Mutating a nanobody against a Variovorax DUF2384 protein

The target was a DUF2384 domain-containing protein from Variovorax, or possibly one domain of it. Its site combined aromatic and aliphatic side chains on helices with an adjoining loop that carried a glutamate.

Target sequence: MDQAPTQRPLHDPAGQGTADHRRLAQQLCDVVDGREILSPAKFIEMVGMDLDSFASNAHVHRSTVIRAPGAESIQSHIRTSLQVLAAVTTVSGGALKSAVFWYRNEPLAPFNYKTAESLVAEGRAADVLNLLESYQAGFVG

Starting nanobody sequence: QVQLVETGGGLVQPGGSLRLSCTASGFSLFLFSMTWYRQAPGKQRELVAVIDALVDTTNYTDSVRGRFTISRDNTKNMVYLQMNSLKPEDTAVYYCNVKSLNSWGQGTQVTVSS

This is the structural model for those sequences.
């Protein structure tokens, strides 16, 4: 029996990926009009970006971010961004600061040296997540 | 705290070999592209070798291609530069760098001389 090499399960002992996602999501929580939302303002602060960049990445006008932070387009963008940030934070051993730098600045060779931030803005967060999982599976310890 | 430390420099004869190491702490090195630069006295710092984040593709400046090899060991959080067939023109301080973190090591001196 000569089975082709298979990907190993994502290395996440003790569920650190789930805990990191939960922790980051909790930092972003705000209540607007009696509903819990993921706050764009808190996301901007966490990532160290500006309002115009956030709006551009979410494909909305900056005024929408200010006046309708709970809009589904904005909430979906934050959720998708958070998926990637949490995954890379877990791979970084919980180091949010280096994970944010990676997210914003690291050029990814398989994607024509685009950053994870740019890929998420293009709707390609799944490609970034697959890269992280595939690369982790390829480094058998 | 993000830190890069180079070791392995020294004095070597032309035609000899050296292996430089760069130890990373405070971050997971495999997530980031890693570059070796060098700076000879009185010259501008020049790129020597790059290893890409995650997928480990490599590139080299023309003057070292075929003689130098960049590699990394993710379990040790280290990057290496294997330098073979050394020439006097390779004499420089060698630095490792992670551009996206704006992080630099202190440098290690390589001197190629008779």
């Amino acid at each position: 029996m000569d089975q082709a090499p298979t990907q190993r399960p994502l290395h996440d002992p003790a569920g650190q990926g789930t805990a990191d996602h939960r922790r980051l999501a909790q930092q972003l929580c705000d209540v607007v009009d009696g509903r819990e939302i993921l706050s764009p303002a808190k996301f901007i602060e966490m990532v160290g970006m500006d309002l115009d960049s956030f709006a551009s990445n979410a494909h909305v006008h900056r005024s929408t971010v200010i006046r309708a932070p709970g809009a589904e387009s904005i909430q979906s963008h934050i959720r998708t961004s958070l998926q990637v940030l949490a995954a890379v934070t877990t791979v970084s051993g919980g180091a949010l600061k280096s994970a944010v730098f990676w997210y914003r600045n690291e050029p990814l060779a398989p994607f024509n040296y685009k950053t994870a931030e740019s890929l998420v803005a293009e709707g390609r967060a799944a490609d970034v997540l697959n890269l992280l999982e595939s690369y982790q599976a390829g480094f058998v310890g | 705290q993000v830190q890069l430390v180079e070791t392995g420099g020294g004095l070597v004869q032309p035609g000899g070999s050296l292996r430089l190491s760069c130890t990373a702490s405070g971050f997971s090195l495999f997530l980031f592209s890693m570059t070796w630069y060098r700076q000879a006295p009185g010259k501008q710092r020049e790129l020597v070798a790059v290893i890409d984040a995650l997928v480990d593709t490599t590139n080299y400046t023309d003057s070292v291609r075929g003689r130098f090899t960049i590699s990394r060991d993710n379990t040790k959080n280290m990057v290496y530069l294997q330098m073979n067939s050394l020439k006097p023109e390779d004499t420089a301080v060698y630095y490792c760098n992670v551009k996206s973190l704006n992080s630099w090591g202190q440098g290690t001196q390589v001197t190629v001389s008779s």

Every structure and outcome here came from computer prediction, and none was measured. Residues are numbered sequentially along each chain, without an antibody numbering scheme.

At the start, the binder's CDR1 lay against target Val91, Trp102 and Glu106, CDR2 reached Pro110, Tyr113, Leu131 and Tyr135, and CDR3 met Phe101, Asn105 and Glu106. Each design was made from the best so far, the incumbent, and compared with it.

In the model, F32K rendered the binder far less sticky toward the target. Binder Phe32, in CDR1, had rested against target Ser98, Trp102 and Glu106, but with lysine no reliable pose emerged. A positive charge might seem to suit Glu106, yet it probably could not replace a flat ring beside Trp102.

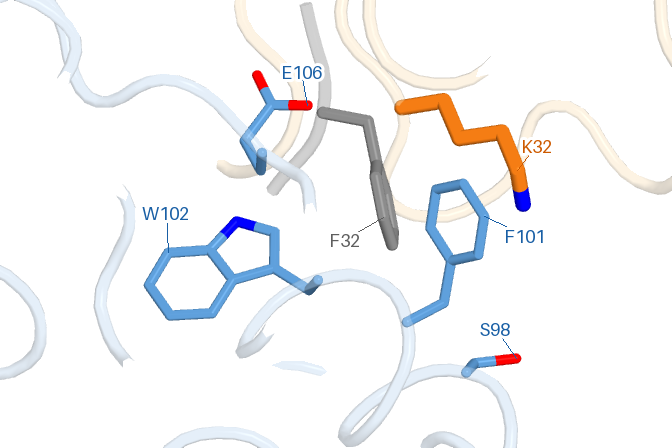
F32K near target Ser98, Phe101, Trp102 and Glu106, with the old side chain gray, the new one orange and target residues blue. Each close-up shows one of several predicted models, with close polar atoms joined by dashes; only those that persist from model to model count as bonds in the text.

The V55M variant was predicted to bind much less avidly than the incumbent. Binder Val55, in CDR2, had sat against target Pro110, whereas methionine only grazed Pro110 and Leu131. A short, branched side chain apparently fitted the proline better than a long, flexible one.

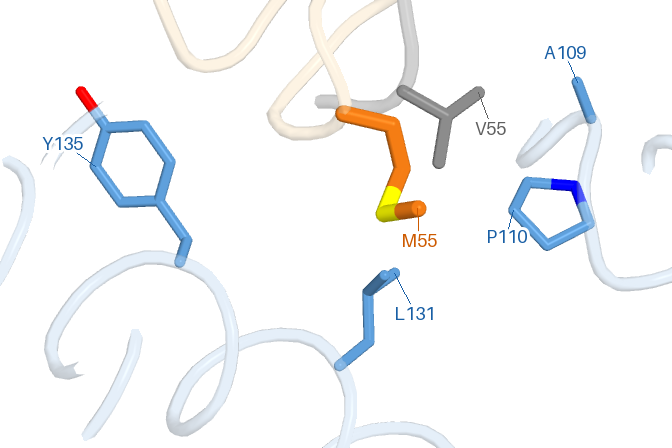
V55M beside target Ala109, Pro110, Leu131 and Tyr135.

Introducing F30I/D56P raised the binder's predicted affinity, and this design became the incumbent. In CDR1, Phe30 had touched target Val91 and Tyr135, while Ile30 kept only Tyr135. Position 56, in CDR2, made no lasting contact before or after. Binder Phe32 traded target Ser98 for Phe101 and binder Leu54 gained target Leu132, although binder Ser33 lost a hydrogen bond to Glu106. Hydrophobic packing may have improved, but neither mutation could be credited alone.

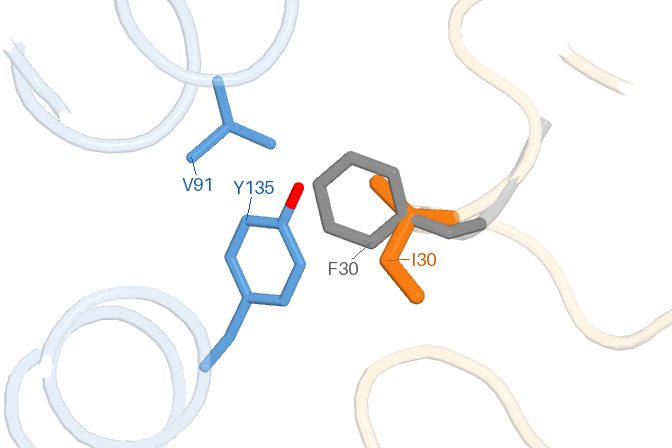
F30I beside target Val91 and Tyr135.

When introduced into this binder, F32K/L101Y severely impaired modelled binding. Binder Phe32 had contacted target Phe101, Trp102 and Glu106, and binder Leu101, in CDR3, had leaned on target Phe101. The variant could not be placed with confidence. Since F32K had already done this alone, the result said little about tyrosine at 101.

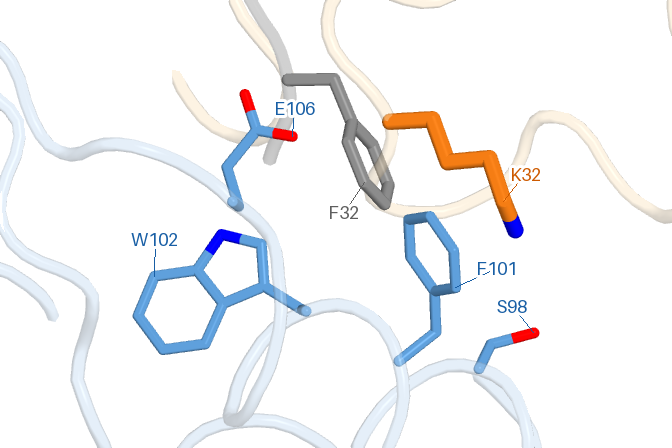
F32K with target Ser98, Phe101, Trp102 and Glu106.

S100N left the modelled binder about as sticky as before, and the incumbent stayed. Binder Ser100, in CDR3, had hydrogen-bonded to target Glu106, whereas asparagine bonded to target Asn105. Binder Val98 and Lys99 gained contacts with target Phe101 and Pro107, while Phe32 and Ala53 lost theirs with Glu106. The exchanges seemed to balance, suggesting that either small polar residue could find a partner here.

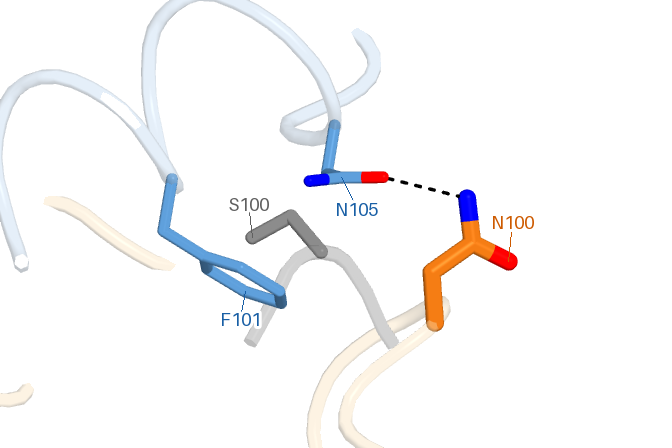
S100N near target Phe101 and Asn105, with the old binder laid onto the new pose.

The A53G variant was expected to bind less avidly than the incumbent. The methyl group of binder Ala53, in CDR2, had lain against target Glu106, which glycine scarcely reached. Binder Phe32 also lost target Phe101, and a regained hydrogen bond from Ser33 to Glu106 did not compensate. Glycine may have both reduced packing and loosened the loop.

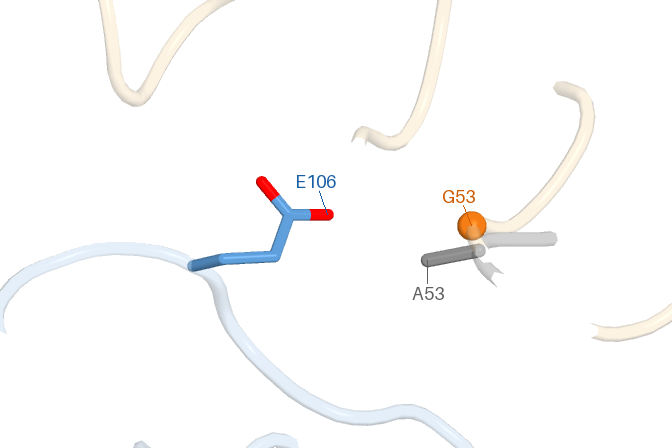
A53G next to target Glu106.

Introducing L31G sharply lowered predicted affinity. Binder Leu31, in CDR1, had nestled among target Val88, Val91, Ser92 and Trp102, with a backbone hydrogen bond to Trp102. With glycine, the model found no convincing pose. Glycine retains the backbone atoms for that bond, so the leucine side chain was probably a hydrophobic anchor that held them in place.

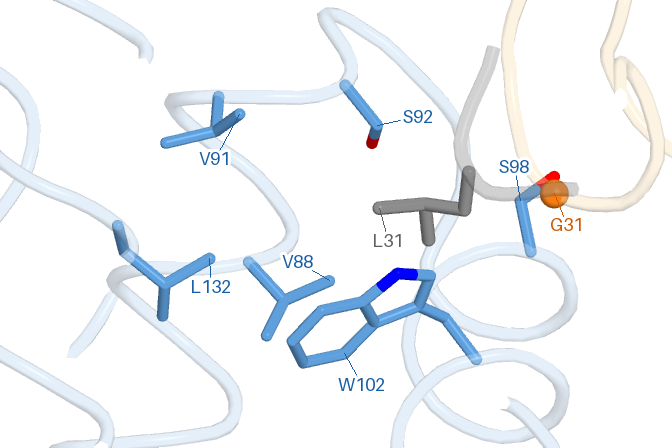
L31G among target Val88, Val91, Ser92 and Trp102.

F32Y improved computed binding and was carried forward. Like the phenylalanine it replaced, binder Tyr32 lay against target Trp102 and Glu106, though it no longer met Phe101, and binder Ala53 lost contact with Glu106. Tyrosine preserved the ring that lysine had lacked, and its hydroxyl may have suited the partly polar surroundings. The contacts themselves did not explain the gain.

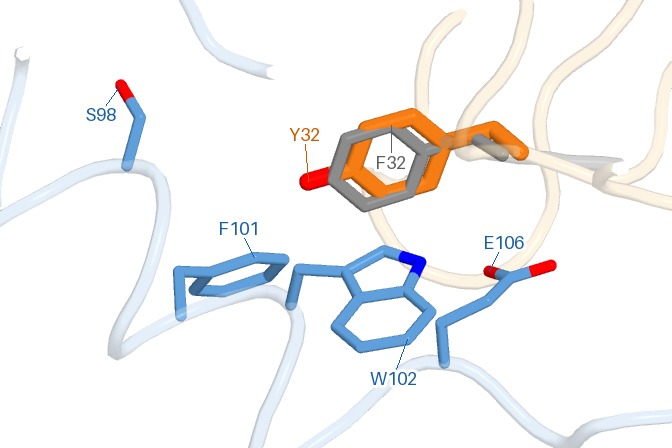
F32Y beside target Ser98, Phe101, Trp102 and Glu106.

In the prediction, I30R/V55I made the binder less sticky. Binder Arg30 gave up isoleucine's contact with target Tyr135, touching Val91 and Gln136 and hydrogen-bonding to the backbone of Leu132. Binder Ile55 kept target Pro110 and added Tyr135. Placing a charge near hydrophobic residues may have been costly, or the extra bulk at 55 may have been, but the pair could not be separated.

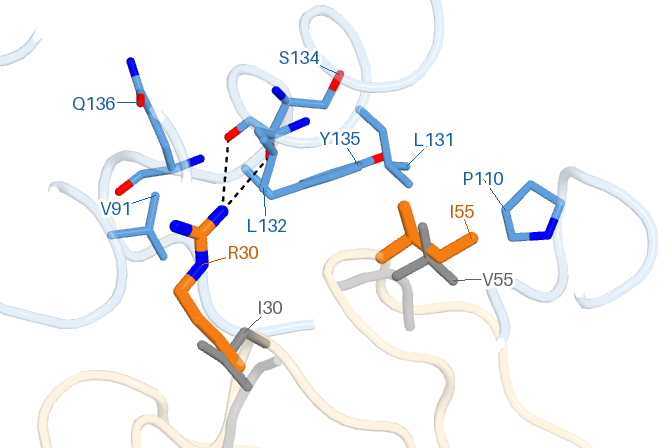
I30R/V55I with target Val91, Pro110, Leu132, Tyr135 and Gln136.

The I30W variant was predicted to bind far less avidly than the incumbent. Binder Trp30 kept target Tyr135 and added Val91, but the whole pose moved. Binder Leu31 lost target Ser92, and binder Leu54 lost Trp102 and Leu132. New hydrogen bonds from binder Tyr32, Ser33 and Asp52 did not make up for this. The large indole probably pushed the leucines out of their preferred fit.

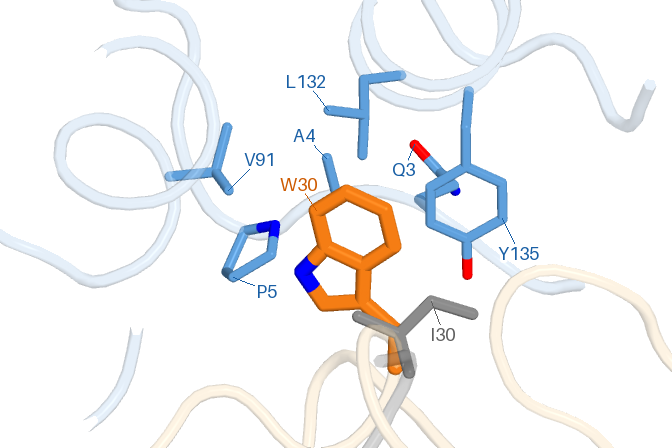
I30W near target Val91, Leu132 and Tyr135.

Introducing L54G greatly lowered the expected affinity. Binder Leu54, in CDR2, had filled the space between target Trp102, Leu131, Leu132 and Tyr135, while glycine merely brushed Tyr135. The binder shifted, bringing its Leu31 and Ala53 onto Tyr135 and pulling its Asp52 and Val55 away from target Ala109 and Pro110. Leu54 thus appeared to be another hydrophobic anchor.

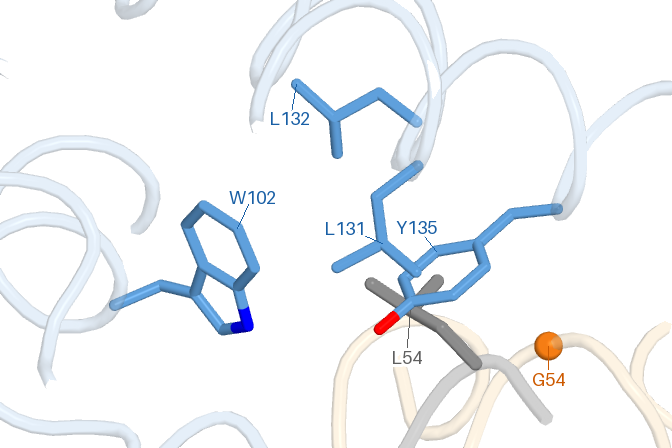
L54G among target Trp102, Leu131, Leu132 and Tyr135.

When introduced together, L29I/D52E improved predicted binding, giving a new incumbent. Position 29, in CDR1, had no stable target contact with either side chain. In CDR2, Glu52 kept aspartate's contact with target Ala109 and restored a hydrogen bond to Tyr113 that the starting design had made. Binder Ser33 also regained its bond to Glu106. Glutamate's longer reach plausibly helped, although an indirect contribution from Ile29 remained possible.

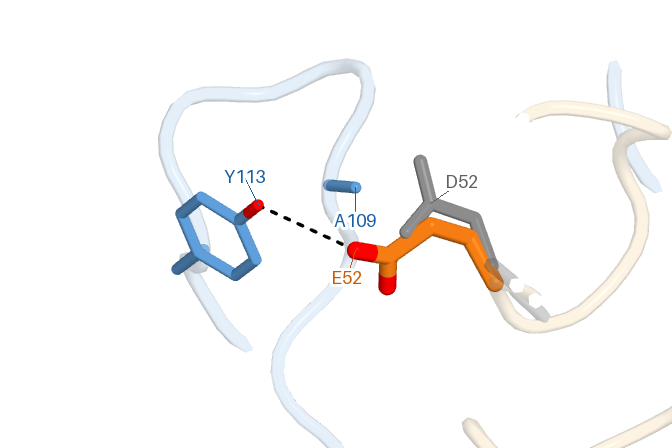
D52E beside target Ala109 and Tyr113.

I30W/E52M rendered the modelled binder much less sticky. Binder Trp30 touched target Tyr135, as isoleucine had. Binder Met52 lay against target Pro107, Ala109 and Tyr113 but lacked glutamate's hydrogen bond, and binder Tyr32 lost Glu106. Because I30W had been very unfavorable alone, the cost of the methionine was uncertain.

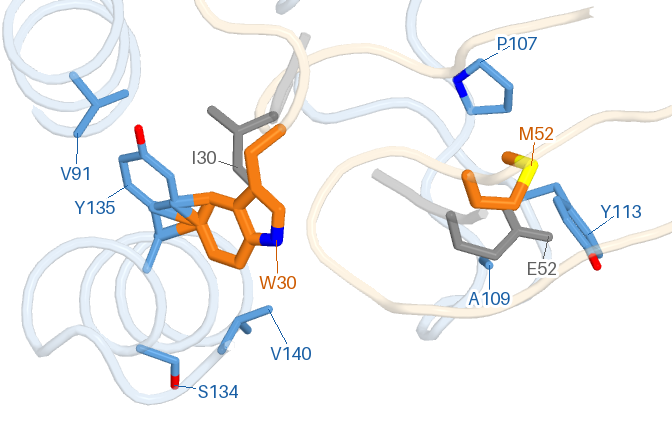
I30W/E52M with target Val91, Pro107, Ala109, Tyr113 and Tyr135.

The I30N/L31A variant was expected to bind far less avidly than the incumbent. Binder Ile30 had covered target Tyr135, and Leu31 had met Val91, Ser92 and Trp102. After the mutations, no dependable pose remained. Both removed hydrophobic surface, and shortening Leu31 echoed the glycine result, but their shares of the loss were unknown.

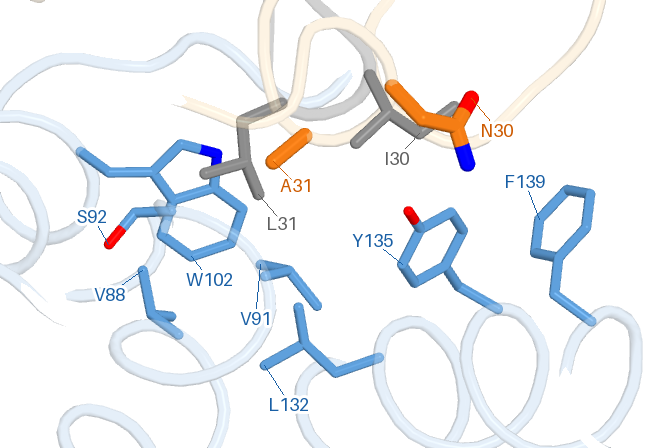
I30N/L31A near target Val91, Ser92, Trp102 and Tyr135.

Introducing L31R/L54V lowered predicted affinity steeply. Both binder leucines had pressed against target Trp102 and its hydrophobic neighbors, and without them the model could not settle on a pose. Arginine presumably brought charge into a greasy patch, while valine may have been too short to reach Leu131 and Leu132. Either could have been responsible.

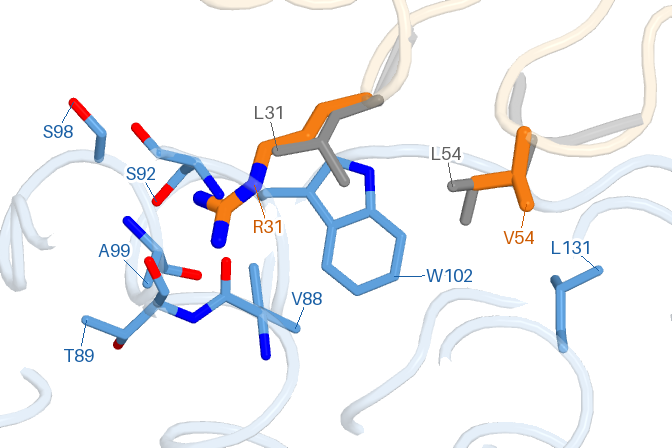
L31R/L54V near target Val88, Ser92, Trp102 and Leu131, with the variant laid onto the earlier design's pose.

The best design overall carried L29I/F30I/F32Y/D52E/D56P. Its interface was modelled with confidence, and it was predicted to bind far better than the starting nanobody.

Final sequence: QVQLVETGGGLVQPGGSLRLSCTASGFSIILYSMTWYRQAPGKQRELVAVIEALVPTTNYTDSVRGRFTISRDNTKNMVYLQMNSLKPEDTAVYYCNVKSLNSWGQGTQVTVSS

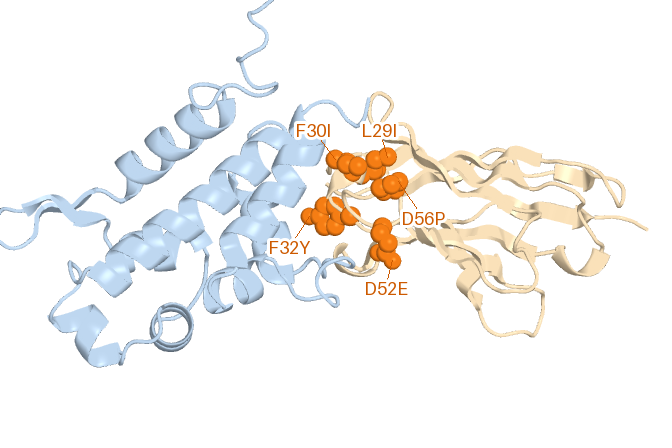
The whole final complex, with the target pale blue, the binder pale orange and side chains that differ from the start as orange spheres.

For this target, the predictions favored a hydrophobic core around its Trp102. Binder Leu31 served Val91, Ser92 and Trp102, while binder Leu54 served Trp102, Leu131, Leu132 and Tyr135. Position 32 called for an aromatic ring against Trp102 and Glu106, preferably tyrosine. Moderate hydrophobic side chains completed the fit, with isoleucine at 30 against target Tyr135, valine at 55 against Pro110, and leucine at 101 against Phe101.

Along the target's loop, the favored design placed glutamate at 52 toward Tyr113 and serines at 33 and 100 toward Glu106, with asparagine tolerated at 100. The predictions argued against glycine at 31, 53 or 54, lysine at 32, tryptophan at 30 and methionine at 55, and against pursuing extra hydrogen bonds at the expense of the leucines' packing.